Mutating a minibinder against an AMIN-like domain-containing protein

How does a small helical protein hold on to a surface where oily side chains lie among charges of both signs, mostly on loops? It has to cover the oily parts without burying a charge that has no partner. That is the problem posed by this site on an AMIN-like domain-containing protein from an Acidimicrobiia bacterium. Every structure and effect on binding here is a computed estimate, presumably reasonable but never measured.

The target sequence: MRGPVVAVVLAMTMATAACSGSSSKATKASTTTVAIATTSTSALSSTTTAGSTSPVSAAPTQPTAHLVAVRAARQGTSDRVVFEFSDRVPGYKIAYTSERLSDTAGRQVTVTGSATLLVRMESAGGFNLDTGKPTYTGPKQVQPTGTQAVQQLAQVDDFEGVLRWAIGVRGQVGFKVSTLTSPARLAIDVGS

The starting binder, 64 residues long: MTEEEILRRFRARNNEPDFTAKDIDAIFEKFGERAREALETGDEARLERIRADMELFMRQLLAE

A model of the two together, with the target as the first chain:
Amino acid sequence: MRGPVVAVVLAMTMATAACSGSSSKATKASTTTVAIATTSTSALSSTTTAGSTSPVSAAPTQPTAHLVAVRAARQGTSDRVVFEFSDRVPGYKIAYTSERLSDTAGRQVTVTGSATLLVRMESAGGFNLDTGKPTYTGPKQVQPTGTQAVQQLAQVDDFEGVLRWAIGVRGQVGFKVSTLTSPARLAIDVGS
Amino acid sequence: MTEEEILRRFRARNNEPDFTAKDIDAIFEKFGERAREALETGDEARLERIRADMELFMRQLLAE
Repeated sequence: MRGPVVAVVLAMTMATAACSGSSSKATKASTTTVAIATTSTSALSSTTTAGSTSPVSAAPTQPTAHLVAVRAARQGTSDRVVFEFSDRVPGYKIAYTSERLSDTAGRQVTVTGSATLLVRMESAGGFNLDTGKPTYTGPKQVQPTGTQAVQQLAQVDDFEGVLRWAIGVRGQVGFKVSTLTSPARLAIDVGS
Repeated sequence: MTEEEILRRFRARNNEPDFTAKDIDAIFEKFGERAREALETGDEARLERIRADMELFMRQLLAE
């Protein structure tokens, strides 16, 4: 029984997973609460308006962007969530959702908070598909410290070039989206 | 190596203590569903992306 590369191998009927060889490389999954006060040279925010609860989007970019870090911290009067990339900021759709969120296995993904802000990043992922190696090795659940509105972050899935993360928020508060450079970052300022 | 041992190692490596054989089956079923959709639309790029995702998942399952 072998599934070489052909479309036949991709057919659903190979679903009986006969297990063979494996390795035990422990990837520490920690609830990381890191408020890193790095000397960030603030990139320019091109437009700053009062926060809104309406969806915000930007078209996909190419080639695929690779996630390297996720963090959240209080910044002034808002909480800033940052998705950092090694190359460019991908396209995105960011909106509050009441949908049940499921990962690729169909398991429910939840975050602490009475509202969930879904960050859908398009043409993005935490793996380099050419090398087969992860680019994001941080925790898939993040418990920020010192934030007021943002309570938890969690990866929903990373599949077919779509990367989804959920932000648990203390309520449906306004947010602003900006992109930063050096390094490439998608920043979401929640609350005020 | 048995399925239970593979699951035990995968759970530890990925901090997924509740991961089960049914989850493996569900993931491959999702790959199959998405591959059929890509074939129906003739979307070769999507099909290749699904193949790469599946290969990565299999590598993670079989990693030592």

In the starting model, the binder's second and third helices lie against the target's T104, A105, F159 and E160, with the third extending to F127 and L129. Each candidate is compared with its parent, the best design so far. Mutations always refer to the binder.

What do I50Y and E64T do? The modelled interaction gets much weaker. I50, in the third helix, packs against the target's E160, while the terminal E64 has no lasting contact. The candidate cannot be placed reliably. Tyrosine may be too bulky beside E160, though the mutations are not tested separately.

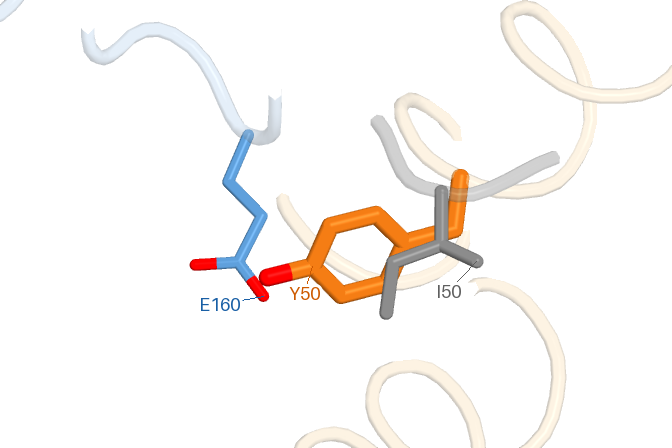
I50Y beside the target's E160, with the old side chain gray, the new one orange and target residues blue. Dashes in these pictures mark polar contacts in a single prediction; only those that persist from model to model count as bonds in the text.

How do A12F and D25Y fare? This candidate scores below the parent. Neither position, in the first and second helices respectively, holds a steady contact before or after. The binder shifts, but the contacts do not explain the loss.

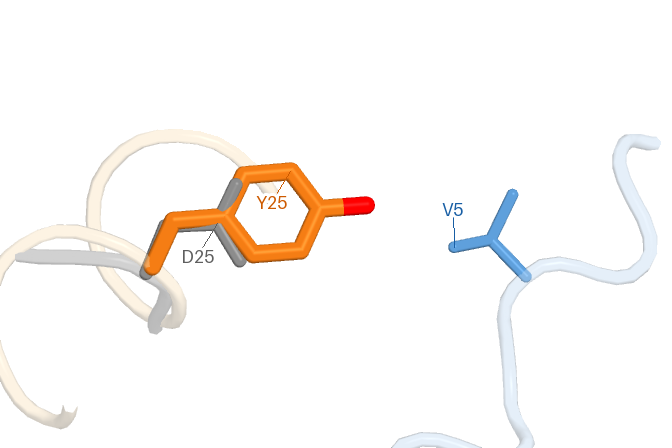
D25Y near the target's V5, with the old binder laid onto the new pose.

What happens with R9M and F19L? The score falls far below the parent's, and no dependable pose emerges. R9, in the first helix, makes no stable contact, and the loop residue F19 only grazes the target's R107. Either might support the binder's own fold, but the interface offers little explanation.

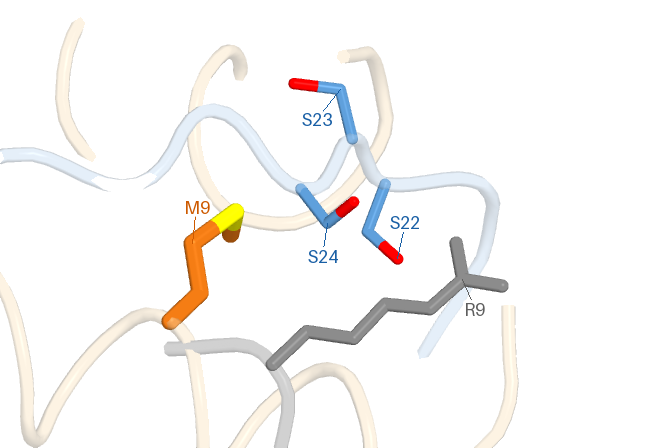
R9M overlaid on the parent's pose, near the target's S22, S23 and S24.

What about R13Y with E64K? The modelled interaction gets weaker. Neither the first-helix position nor the terminus engages the target in either form. The pose shifts, packing the binder's R46 against the target's E160 and its M54 against V8. Those gains leave the decline unexplained.

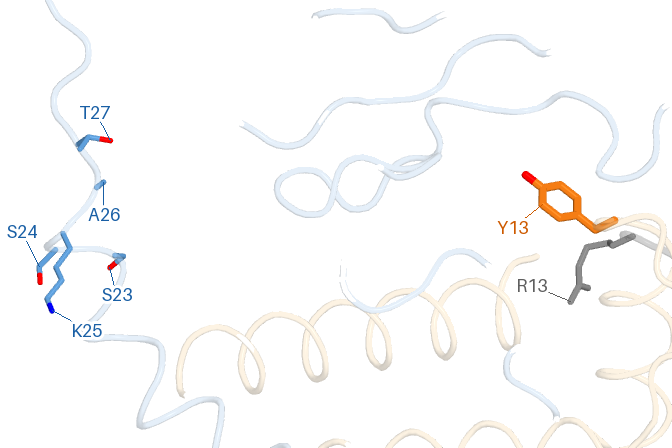
R13Y with the target's S23 through T27.

Do E29N and L47I make a difference? The candidate scores about level with the parent, which stays. Position 29, in the second helix, remains out of contact. In the third helix, I47 brushes the target's C19 in a shifted pose, where L47 had no steady partner, apparently too light a touch to matter.

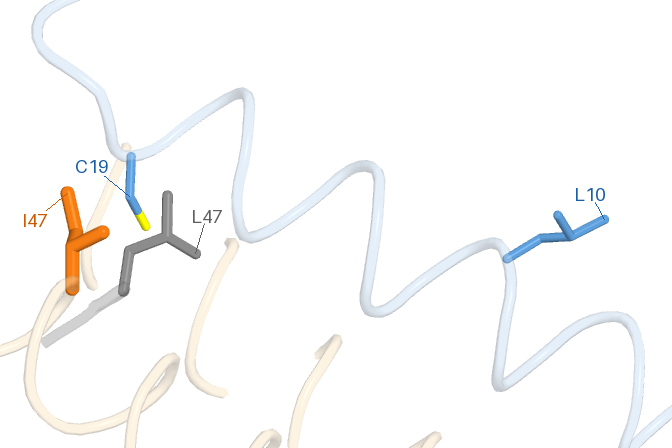
L47I with the target's L10 and C19.

What follows from D53S and R59E? The modelled interaction becomes far weaker. In the third helix, D53 packs on the target's F159 and hydrogen-bonds to the backbone of E160, while R59 skims T131 and G132. The candidate has no trustworthy pose. Serine may be too short for the backbone bond, and glutamate may be repelled by the target's nearby D130; either could be responsible.

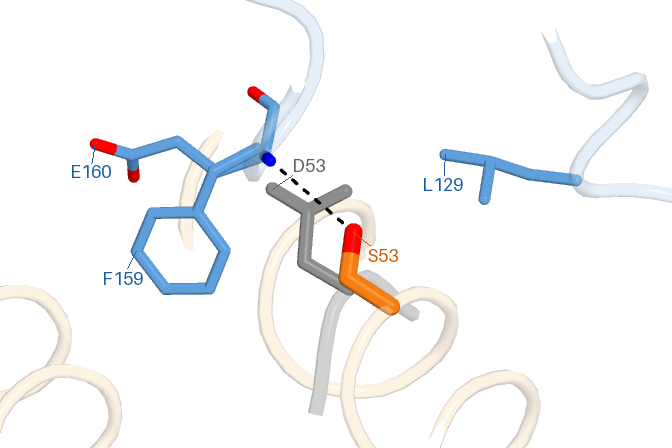
D53S with the target's L129, F159 and E160.

How does the binder respond to F31D and E64Q? It scores far below the parent and cannot be positioned with confidence. F31, in the second helix, rests on the target's F159, whereas E64 has no regular partner. The likelier cause is aspartate, which replaces an oily contact with a charge that is costly to bury.

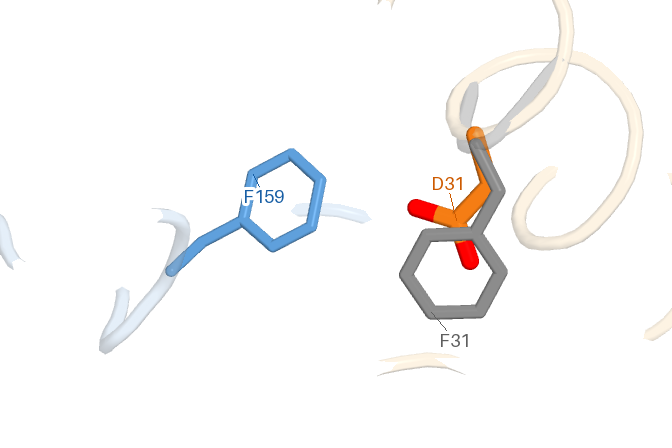
F31D overlaid on the parent's pose, beside the target's F159.

What does E16D do alone? The modelled interaction gets stronger, and this candidate becomes the parent. Both acids form a salt bridge from the binder's loop to the target's R107. Aspartate is one methylene shorter and the pose shifts, so it may hold the same charge pair in a more favorable geometry.

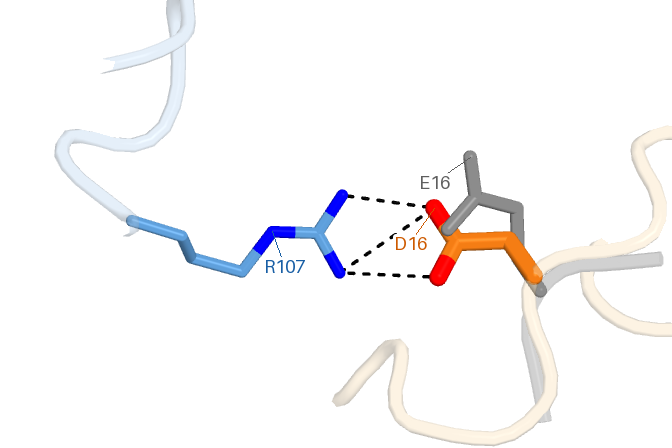
E16D and the target's R107, with the old binder laid onto the new pose.

Where do T41V and E44S lead? The score is essentially unchanged, and neither is kept. These positions flank the turn between the second and third helices. Although the pose shifts, neither makes a lasting contact before or after.

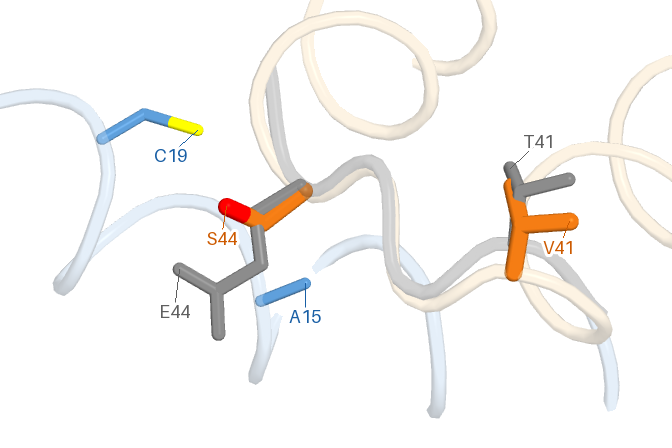
T41V and E44S near the target's A15 and C19, with the old binder laid onto the new pose.

What comes of M54H and R59K? This candidate scores above the parent and replaces it. In the third helix, M54 packs on the target's M12, and H54 covers both V9 and M12. R59 skims T131 and G132, K59 only G132. As the pose shifts, the binder's F28 meets V5 and its I50 meets M12. Broader packing on this hydrophobic target helix may explain the gain, though neither mutation can be credited alone.

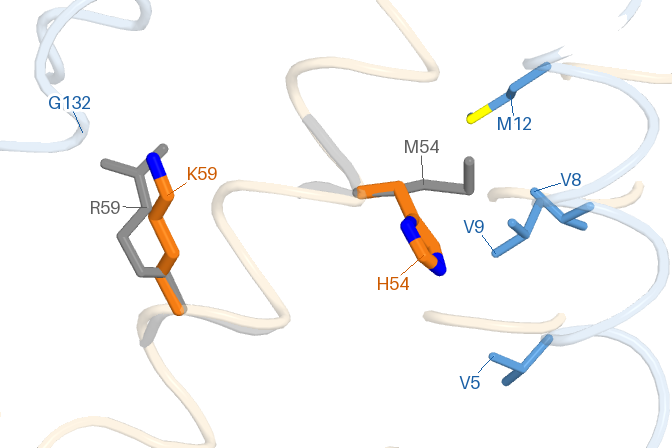
M54H and R59K with the target's V5, V8, V9, M12 and G132, the old binder laid onto the new pose.

How do I27V and L47Y compare? They score far below the parent. In the second helix, V27 keeps I27's packing on the target's T104 and A105 and adds F159. Y47 grazes A15, as L47 does, and also T16. In the shifted pose, the binder's F10, R13 and N15 reach F159, F127 and K140 respectively, but its K30 and F31 leave F159 and its D23 stops packing on R107. The new contacts seem a poor exchange for the second helix's hold.

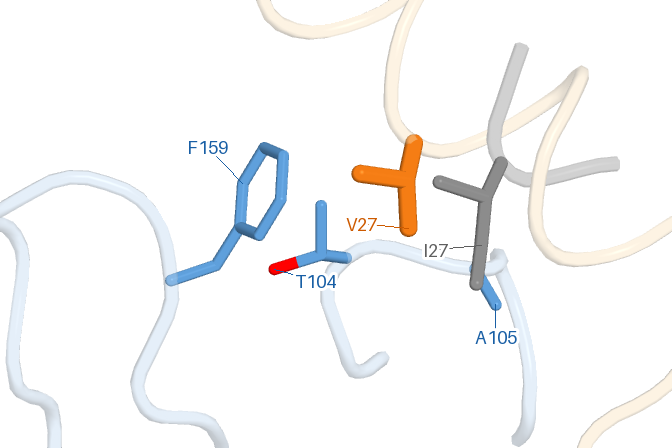
I27V with the target's T104, A105 and F159.

Do D25S and A52S change anything? The modelled interaction stays about as strong, and the parent remains. D25 by now packs on the target's M1, and A52, in the third helix, lightly touches L129. Neither serine keeps a contact, and the binder's F28 loses V5, suggesting that these contacts contribute little.

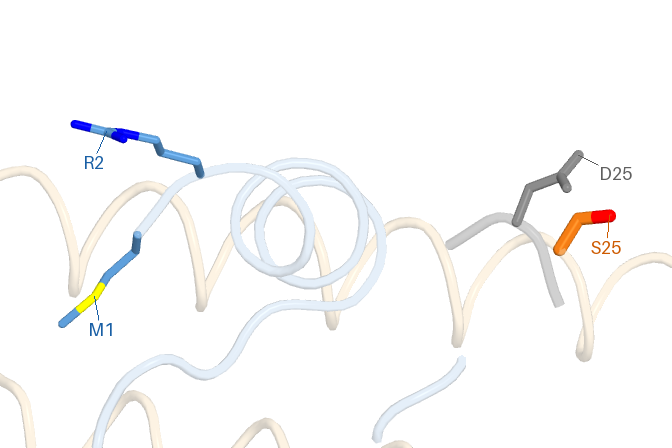
D25S with the target's M1 and R2.

What is the effect of D25L and F31I? The modelled interaction gets stronger, and both are carried forward. L25 trades aspartate's contact with the target's M1 for packing on V5 and V8, while I31 stays on F159. The pose shifts, moving the binder's F28 from V5 to M12 and taking its I50 off M12. Leucine is a natural partner for valines, and isoleucine keeps the contact with F159 oily, but their separate contributions are unknown.

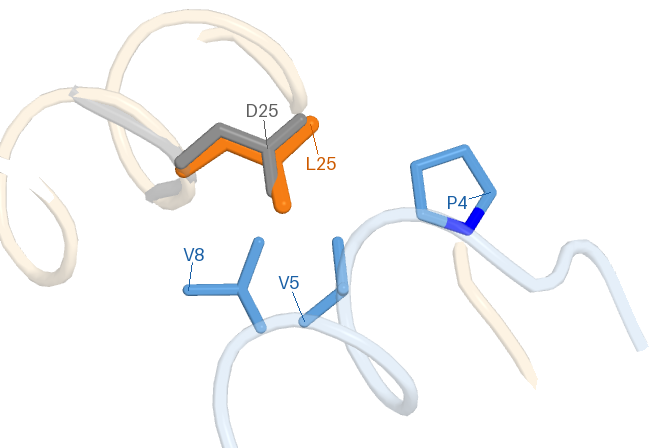
D25L with the target's P4, V5 and V8, the old binder laid onto the new pose.

What does I50V do by itself? It scores far below the parent. I50 packs on the target's E160, and valine, one carbon smaller, loses that contact. The binder's R46 also loses its packing and salt bridge with E160, R49 loses its hydrogen bond to that residue's backbone, and D53 ends up near E160's like charge. Isoleucine seems to be the right size to organize this polar cluster.

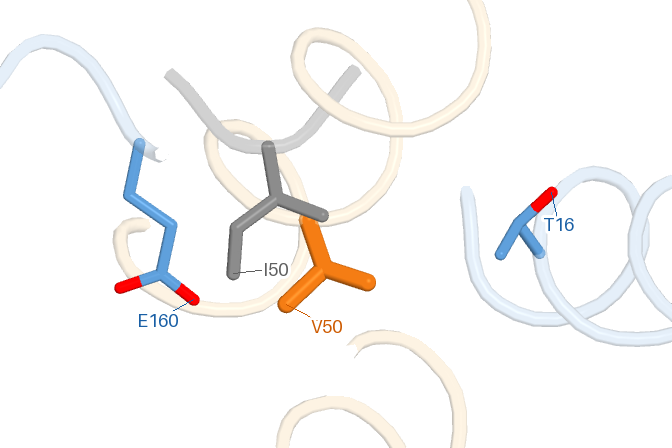
I50V with the target's T16 and E160.

And R46Y? The modelled interaction gets much weaker. From the third helix, R46 packs on the target's E160 and forms a salt bridge with it. Tyrosine still packs there and offers a hydrogen bond, but the binder takes a different pose. A neutral hydroxyl apparently cannot stand in for the positive charge.

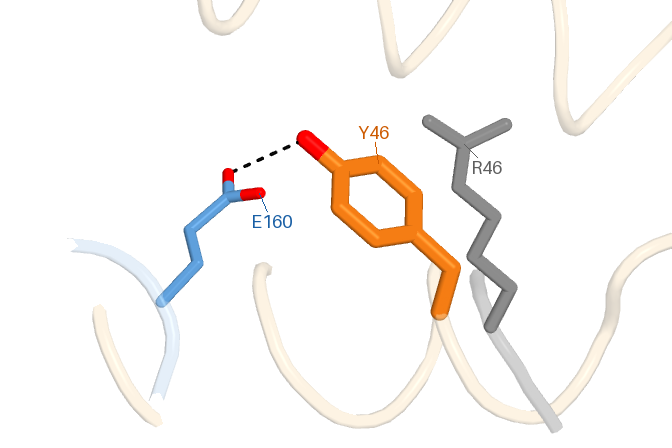
R46Y and the target's E160, with the old binder laid onto the new pose.

What do D23Y and R49K bring? The score drops far below the parent's, with no reliable pose. D23, in the second helix, packs on the target's A105 and R107 and forms a salt bridge with R107. R49, in the third, packs on E160 and hydrogen-bonds to its backbone. Tyrosine removes a charge pair, and lysine lacks arginine's reach and spread of donors, so both could contribute.

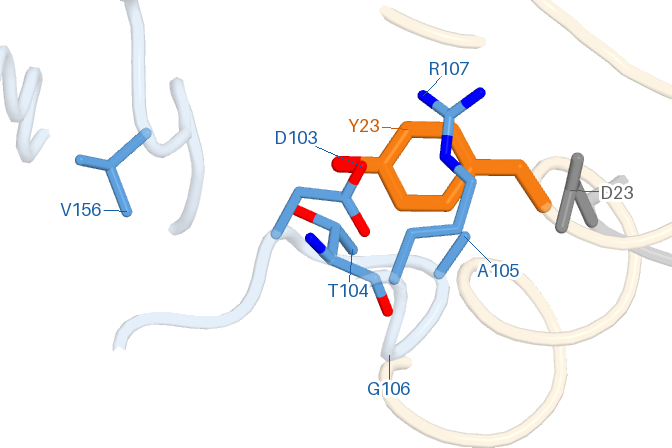
D23Y overlaid on the parent's pose, near the target's T104, A105 and R107.

The best design carries E16D, D25L, F31I, M54H and R59K. It scores far above the start, with a confidently predicted interface.

Its sequence: MTEEEILRRFRARNNDPDFTAKDILAIFEKIGERAREALETGDEARLERIRADHELFMKQLLAE

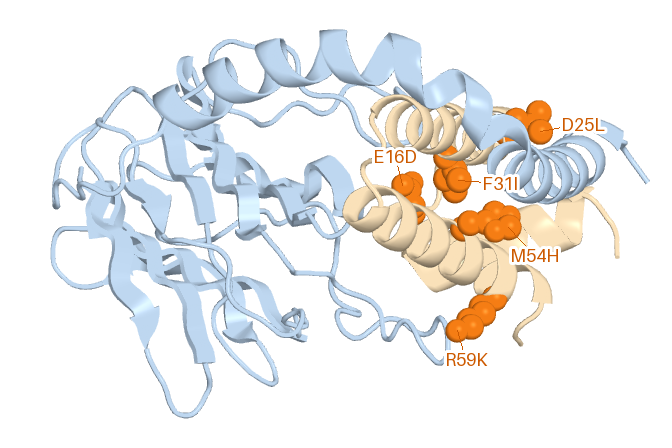
The final complex, with the target pale blue, the binder pale orange and the mutated side chains as orange spheres.

What does this target want from a binder? The predictions favor charged partners for its exposed charges: binder D16 and D23 against R107, and binder R34 and R46 against E160. The binder's R49 and D53 hydrogen-bond to the E160 backbone, and isoleucine at 50 appears to hold that cluster together.

They also favor hydrophobic cover, with binder I27 on the target's T104 and A105, I31 on F159, L56 on F127 and L129, and L25 and F28 along the helix bearing V5, V8, V9 and M12. The binder's K59 ends up hydrogen-bonded to the backbone of L129 and D130, while H54 has no steady contact in the final model.

The clearest things to avoid, by prediction, are shrinking I50 and replacing R46 with tyrosine. Paired mutations also argue, less directly, against a charge at 31, bulk at 50, and removing the acids at 23 and 53.